Substitutions in a helical minibinder against EspH

A phenylalanine, set between a methionine and a nearby glutamine, marks the helical surface examined here on EspH, an ESX-1 secretion-associated protein from Mycobacteriaceae. All structures were computer models, and their effects on binding were estimated by calculation, not measured.

Target sequence: MDHGTSLDGVDDFTNVEVDEDEDDGFGAVDADAATADEDQGPMVQAINPPGTVAVTAYLGGSVAQVDLDPKVTALTESQLAEEIRFVAGVAAKKASAVVHVGVVNMFVEQGMNLRDARDFVETNMPFATPEQAHEADLALIARHSERQD

Starting binder: QSLREEIREARAQIRFVRSVLDKLERSSGSGSSALTRIILRALRMALAKLRAAYRRLVREARRRRRRRRR

Folding the sequences together gives this model.
């Protein structure tokens, strides 16, 4: 008889959910070292406006290939290195945005509405948004527009 | 907005992400793509962040209950 009910099976939050997960936060195990070396799978490319530097990156962001047209001849070594770094950063951001869209789509297929899926991915996962990738492309274009003089 | 609602939301997010992770792990037994592997790693990281946030919310709820019960 009782009904003090204070019990609530409702919630004494403490005992319900520890669910076993142990608590230490499984995150961050190194189980992902194996994917860092993926030499397969889809890739994304960024190319500078003159078409002289193209960087191809795996979807995890690492560089798979750099292609240089001989017409990069006017750059010093330092200038070329900076151009390669910039184009590689754009390729990585574009790769990250492809993953962002893939995760959002997967959450929607599992029943989350699109707005919630996008908000969740932006808040909790380390991927650039498509808008950020577009901004990176625009920055690459602007870098060359100001300097072509 | 209340703490209780935040805890419920965090728990629901944890269960949803675990469900997605389990499904993706089962379906990627053979032929998993590089995209799938990247997504799996990111889901595991997100789950760890959600669990940490949930534990902080639960600790705060327990502190508020103690103060109130006094």
């Amino acid at each position: 008889m009782d009904h003090g009910t204070s019990l609530d099976g409702v919630d004494d939050f403490t005992n319900v959910e520890v669910d076993e997960d142990e608590d230490d936060g499984f995150g961050a195990v190194d189980a992902d070292a194996a994917t860092a070396d993926e030499d397969q799978g889809p890739m994304v490319q960024a190319i500078n406006p003159p078409g002289t530097v193209a960087v191809t990156a795996y979807l995890g962001g690492s560089v798979a290939q750099v292609d240089l047209d001989p017409k990069v001849t006017a750059l010093t070594e330092s200038q070329l290195a900076e151009e390669i770094r910039f184009v590689a950063g754009v390729a990585a951001k574009k790769a990250s945005a492809v993953v962002h869209v893939g995760v959002v789509n997967m959450f929607v297929e599992q029943g989350m509405n699109l707005r919630d899926a996008r908000d969740f991915v932006e808040t909790n996962m380390p991927f650039a948004t498509p808008e950020q990738a577009h901004e990176a492309d625009l920055a690459l274009i602007a870098r060359h527009s100001e300097r072509q003089d | 907005q209340s703490l209780r609602e935040e805890i419920r939301e965090a728990r629901a997010q944890i269960r949803f992400v675990r469900s997605v992770l389990d499904k993706l792990e089962r379906s990627s037994g053979s032929g998993s793509s590089a995209l799938t592997r990247i997504i799996l790693r990111a889901l595991r990281m997100a789950l760890a962040k959600l669990r940490a946030a949930y534990r902080r919310l639960v600790r705060e709820a327990r502190r508020r209950r103690r103060r109130r019960r006094r």

The phenylalanine is target Phe107. The 70-residue, two-helix binder began without a reliably modelled binding position. Each mutant was built from the best design so far and compared with it.

1. R55M/R65Y was predicted to be neutral. Replacing two helix 2 arginines with uncharged side chains left the binder's position unresolved, and the starting design was kept.

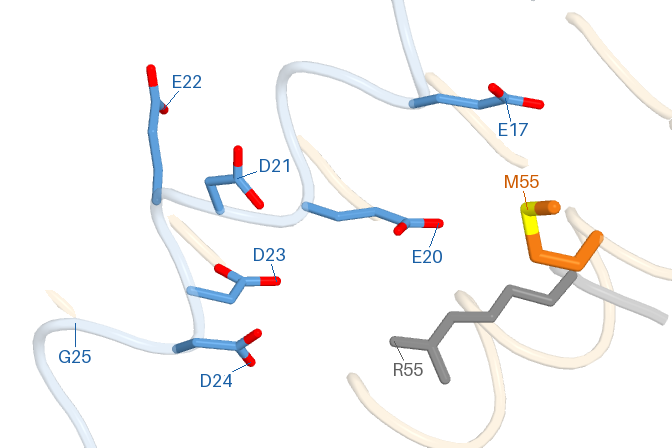
R55M near target Glu22 and Asp23, with the old side chain gray, the new one orange and target residues blue. Here and below, any dashes link polar atoms that lie close in one sampled model; the text counts only contacts that most of the models share.

2. R4K/R55Y/R62T was also predicted to be neutral and was set aside. It conserved the charge at position 4 in helix 1 and removed two charges from helix 2, without producing a dependable interface.

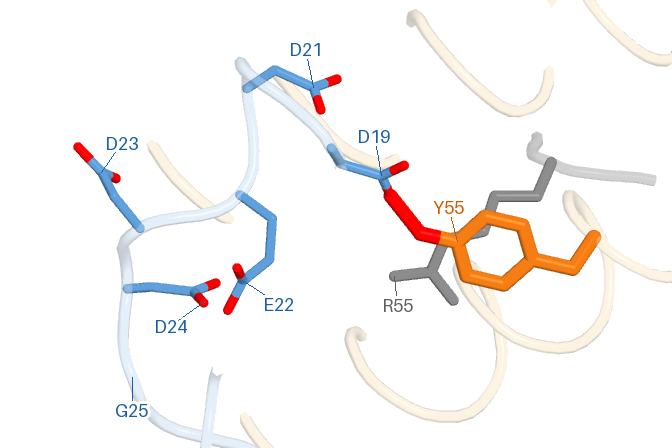
R55Y with target Asp21, Glu22 and Asp23.

3. For A34V/R37L/R62Y, the predicted effect was neutral. Added hydrophobic bulk at both ends of helix 2 did not settle the binder on the target, so the starting design remained.

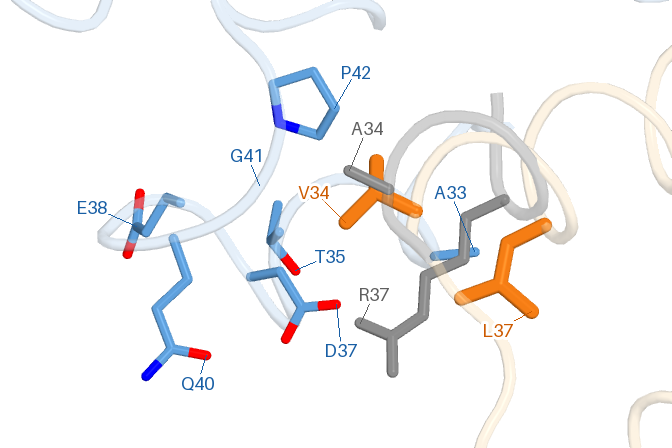
A34V/R37L with target Asp37, Glu38 and Gln40.

4. K23A/L43F/A46I was predicted to be deleterious and was discarded. It removed a lysine from helix 1 and enlarged two nonpolar side chains in helix 2. Neither design could be placed reliably, so contacts offered no explanation.

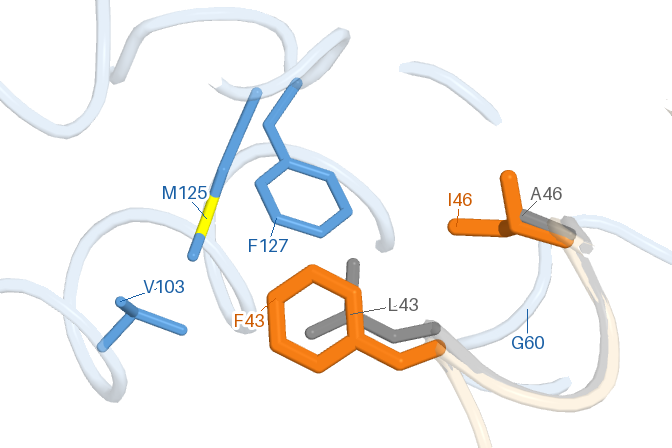
L43F/A46I with target Val103, Met125 and Phe127.

5. The prediction for K23L/I38D was deleterious, and it too was dropped. A helix 1 charge became hydrophobic and a helix 2 isoleucine became acidic. Aspartate may suit this acidic target poorly, but no trustworthy interface was available to confirm that.

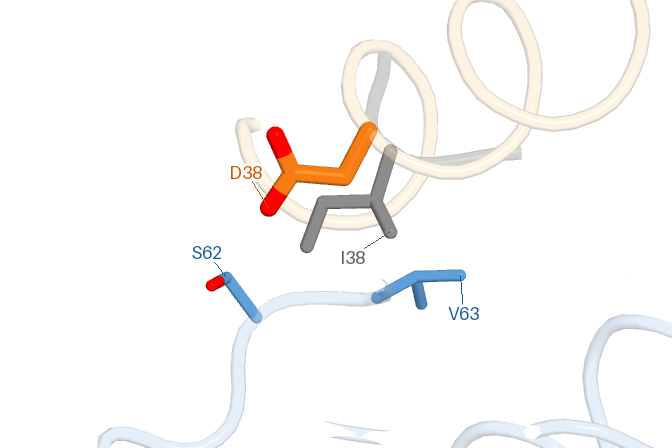
I38D with target Ser62 and Val63.

6. V20T/L35F/A53R was predicted to be strongly beneficial and became the best design so far. The binder now took up a defined position. Thr20 in helix 1 lay against target Gln110 and hydrogen-bonded to it, which the similarly shaped valine side chain cannot do. In helix 2, Phe35 rested on target Val99 and Gly102, where the absence of a glycine side chain can leave room for a ring. Arg53 made no lasting contact. The individual contributions were not separated.

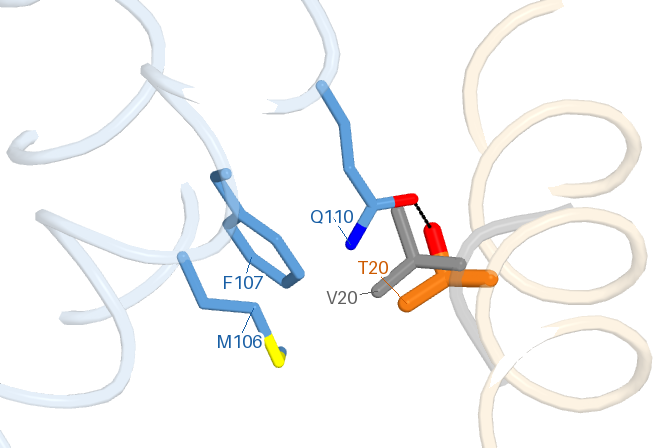
V20T with target Met106, Phe107 and Gln110.

7. M45A/A46L was predicted to be beneficial and was carried forward. In helix 2, Ala45 gave up the methionine's contact with target Phe26. Ala46 had touched only target Asn124, whereas Leu46 also reached Phe120 and Met125, plausibly filling hydrophobic space. The binder shifted, and Lys23 replaced Thr20 as the hydrogen-bond partner of target Gln110. Binder Leu43 and Leu50 lost contact with target Met125 and Phe120, respectively.

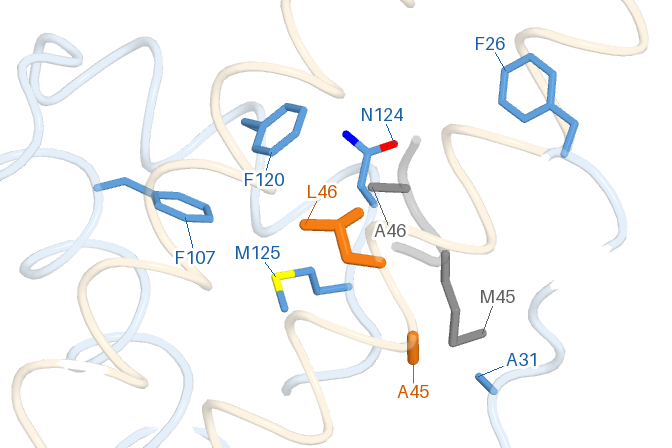
M45A/A46L with target Phe26, Phe120, Asn124 and Met125.

8. V17L/R51K was predicted to be deleterious, leaving mutant 7 in place. Val17 in helix 1 had packed against target Phe120, but the longer leucine met Phe107 as the binder moved. Arg51 in helix 2 had rested on target Phe26, while lysine only grazed Asp21 and Asp24. Binder Leu3 and Arg4 also left target Phe13, and binder Arg11 left target Glu17.

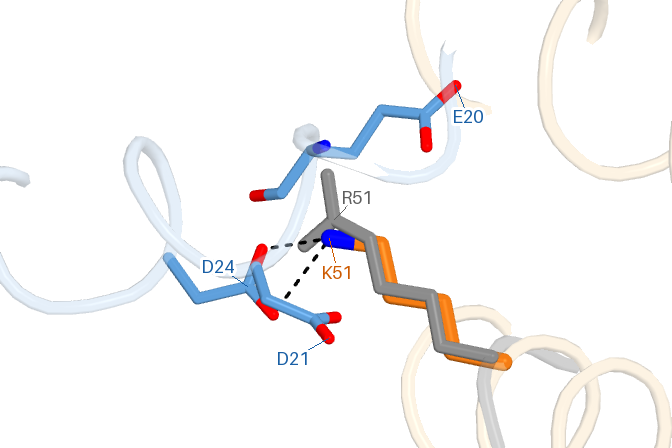
R51K with target Glu20, Asp21 and Asp24.

9. L46V/R55K had a deleterious predicted effect and was not kept. Val46 retained leucine's contacts with target Phe120, Asn124 and Met125, and Lys55 traded arginine's glancing contact with target Phe26 for a salt bridge to Glu22. The binder shifted, however, and its Arg4 and Arg11 lost their packing on target Phe13 and Glu17. The shorter, β-branched valine may have fitted less well, and it favors helices less than leucine does.

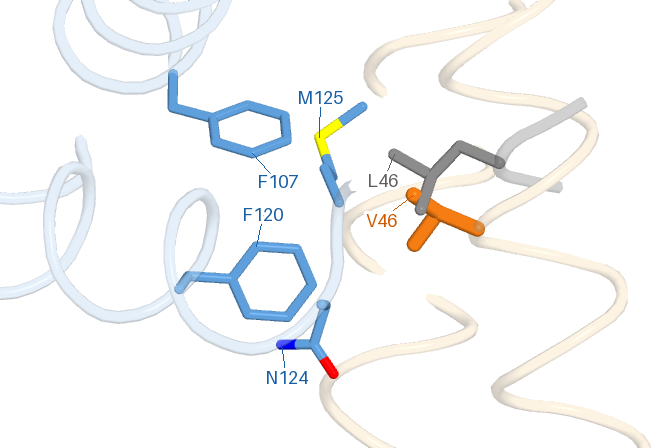
L46V with target Phe107, Phe120, Asn124 and Met125.

10. R18Y/R41L/R51E was predicted to be deleterious and was rejected. Position 18 made no steady contact either way. In helix 2, Leu41 lost arginine's salt bridge to target Glu38, and Glu51 lost the packing on target Phe26. The binder moved and shed the same helix 1 contacts as mutant 8. Removing three positive charges and adding a negative one probably weakened attraction to the acidic target.

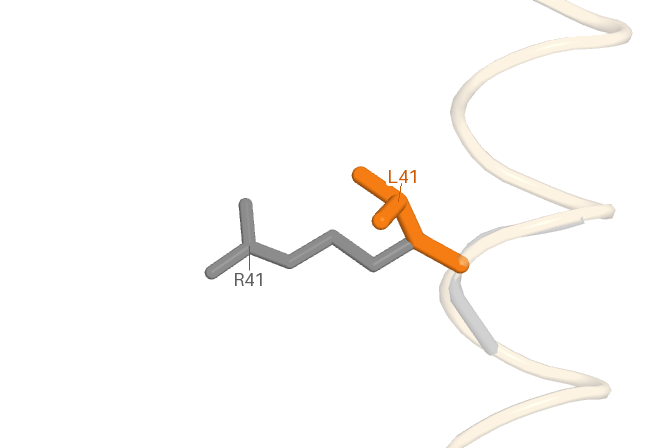
R41L, with no target residue close enough to be drawn.

11. R4K/F16H/T20S was predicted to be strongly deleterious and was discarded. The binder could no longer be placed reliably. Arg4 had formed a salt bridge with target Asp12 and packed on Phe13 and Val16. Binder Phe16 had covered target Phe107, Gln110 and Met112, and binder Thr20 had touched target Met106, Phe107 and Gln110. A more polar ring and the loss of threonine's methyl group may have undermined this packing.

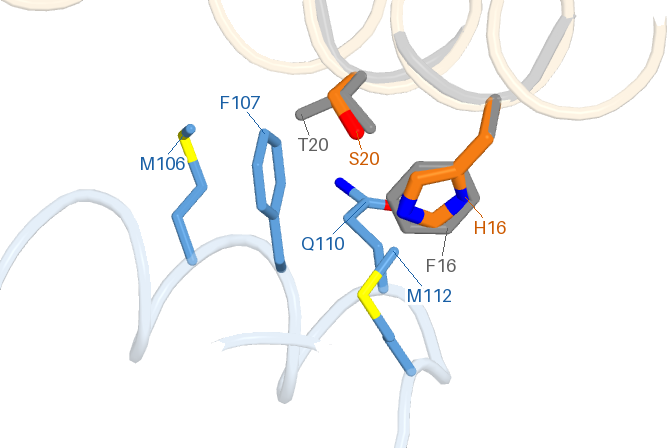
F16H/T20S with target Met106, Phe107, Gln110 and Met112.

12. For F16V/R41Q/L43E, the prediction was strongly deleterious, and mutant 7 stood. Val16 kept target Phe107 and Met112 but lost Gln110, and Gln41 lost the salt bridge to target Glu38. In helix 2, Leu43 had packed on target Phe107, whereas glutamate merely brushed Val103, Met106, Phe107 and Met125, nonpolar surroundings ill suited to a charge. The shifted binder gained some contacts elsewhere but lost hydrogen bonds from Lys23 to target Gln110 and from Lys49 to the target Asn124 backbone.

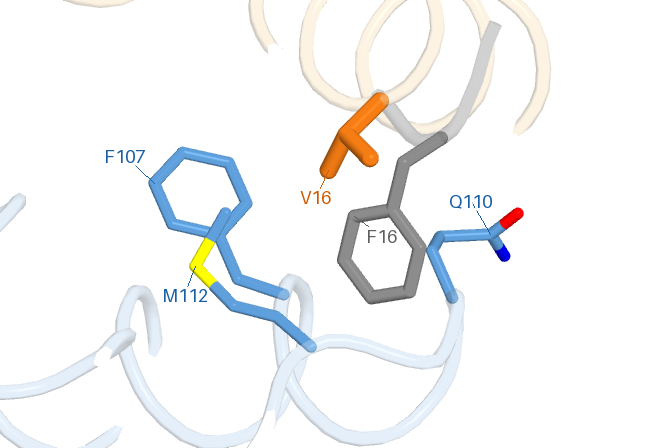
F16V with target Phe107, Gln110 and Met112.

13. R15K/R51M was predicted to be deleterious and was not adopted. Lys15 lost arginine's slight contact with target Glu17, and Met51 did not maintain the packing on target Phe26. Binder Arg4 and Arg11 again lost their packing. Arginine's flat guanidinium group may suit an aromatic ring better than lysine, glutamate or methionine, although position 51 was never changed alone.

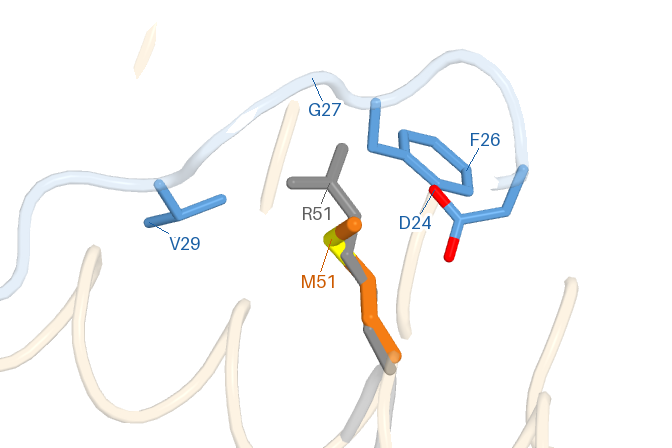
R51M with target Asp24 and Phe26.

14. Q13N/L43Q proved strongly deleterious in the prediction and was dropped. Gln13 in helix 1 had packed on target Phe120, which the shorter asparagine scarcely reached. Gln43 still touched target Phe107 but, like glutamate, brought a polar group to a hydrophobic surface, which may have been costly. Binder Arg4 also left target Phe13.

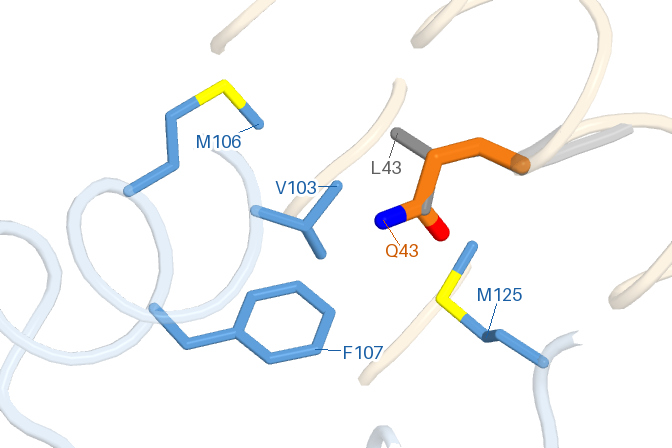
L43Q with target Val103, Met106, Phe107 and Met125.

15. F16W/K23N/I38V was predicted to be strongly deleterious and was rejected, as no dependable binding position remained. It altered the ring covering target Phe107, Gln110 and Met112, the lysine bonded to target Gln110, and the isoleucine packed on target Leu59 and Val99. Tryptophan may have been too bulky, or asparagine and valine too short.

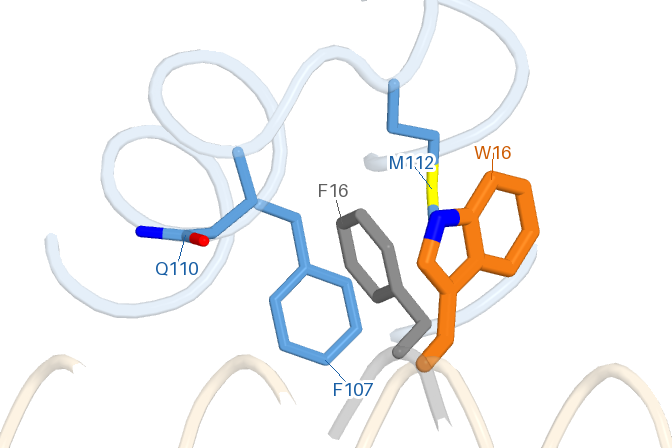
F16W with target Phe107, Gln110 and Met112.

16. Q1M/I39L was predicted to be beneficial and was retained. Neither residue at the binder's N-terminus engaged the target steadily. In helix 2, Ile39 had packed on target Val103 and Met106, while Leu39 lay on Gly102 and Met106. Binder Leu46 gained target Phe107, although binder Thr20 lost target Met106 and binder Arg11 lost target Glu17. Leucine's different branching may have seated the helix better.

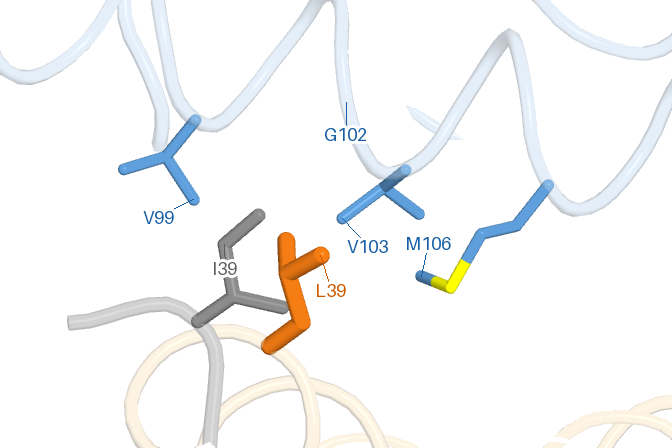
I39L with target Val99, Gly102, Val103 and Met106.

Mutant 16 was the best design overall, combining V20T/L35F/A53R, M45A/A46L and Q1M/I39L. It had a well-defined modelled interface and was predicted to bind far better than the start.

Final binder: MSLREEIREARAQIRFVRSTLDKLERSSGSGSSAFTRILLRALRALLAKLRARYRRLVREARRRRRRRRR

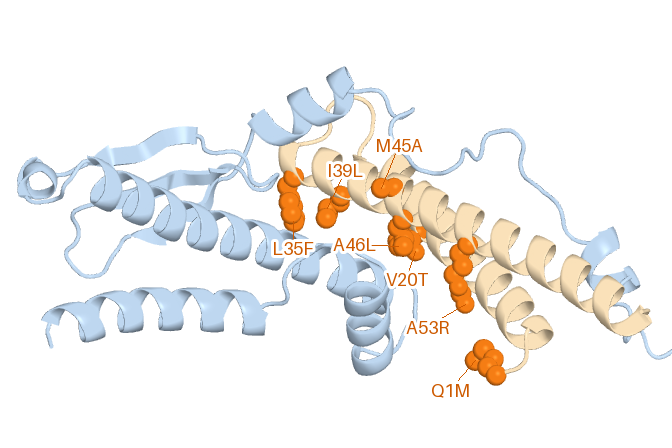
The final complex, with the target pale blue, the binder pale orange and side chains that differ from the start as orange spheres.

The predictions favored closely fitted hydrophobic side chains around target Met106, Phe107 and Phe120. In helix 1, binder Phe16 and Thr20 covered target Phe107 and Gln110, while binder Gln13 and Val17 met target Phe120. Helix 2 supplied leucines at 39, 43 and 46 across target Met106, Phe107, Phe120 and Met125, with binder Phe35 and Ile38 on target Leu59. Polar groups completed the interface: binder Ser19 hydrogen-bonded to target Gln110, binder Lys49 to the target Asn124 backbone, and binder Arg37 and Arg41 paired with target Asp37 and Glu38, respectively.

Because substitutions were always combined, preferences at single positions remained inferences. The predictions favored keeping phenylalanine at binder position 16, leucine at 43 and 46, isoleucine at 38, and arginine at 41 and 51. They disfavored smaller, larger or more polar replacements at 16, polar or aromatic residues at 43, β-branched residues at 46, and shorter side chains at 13 and 38.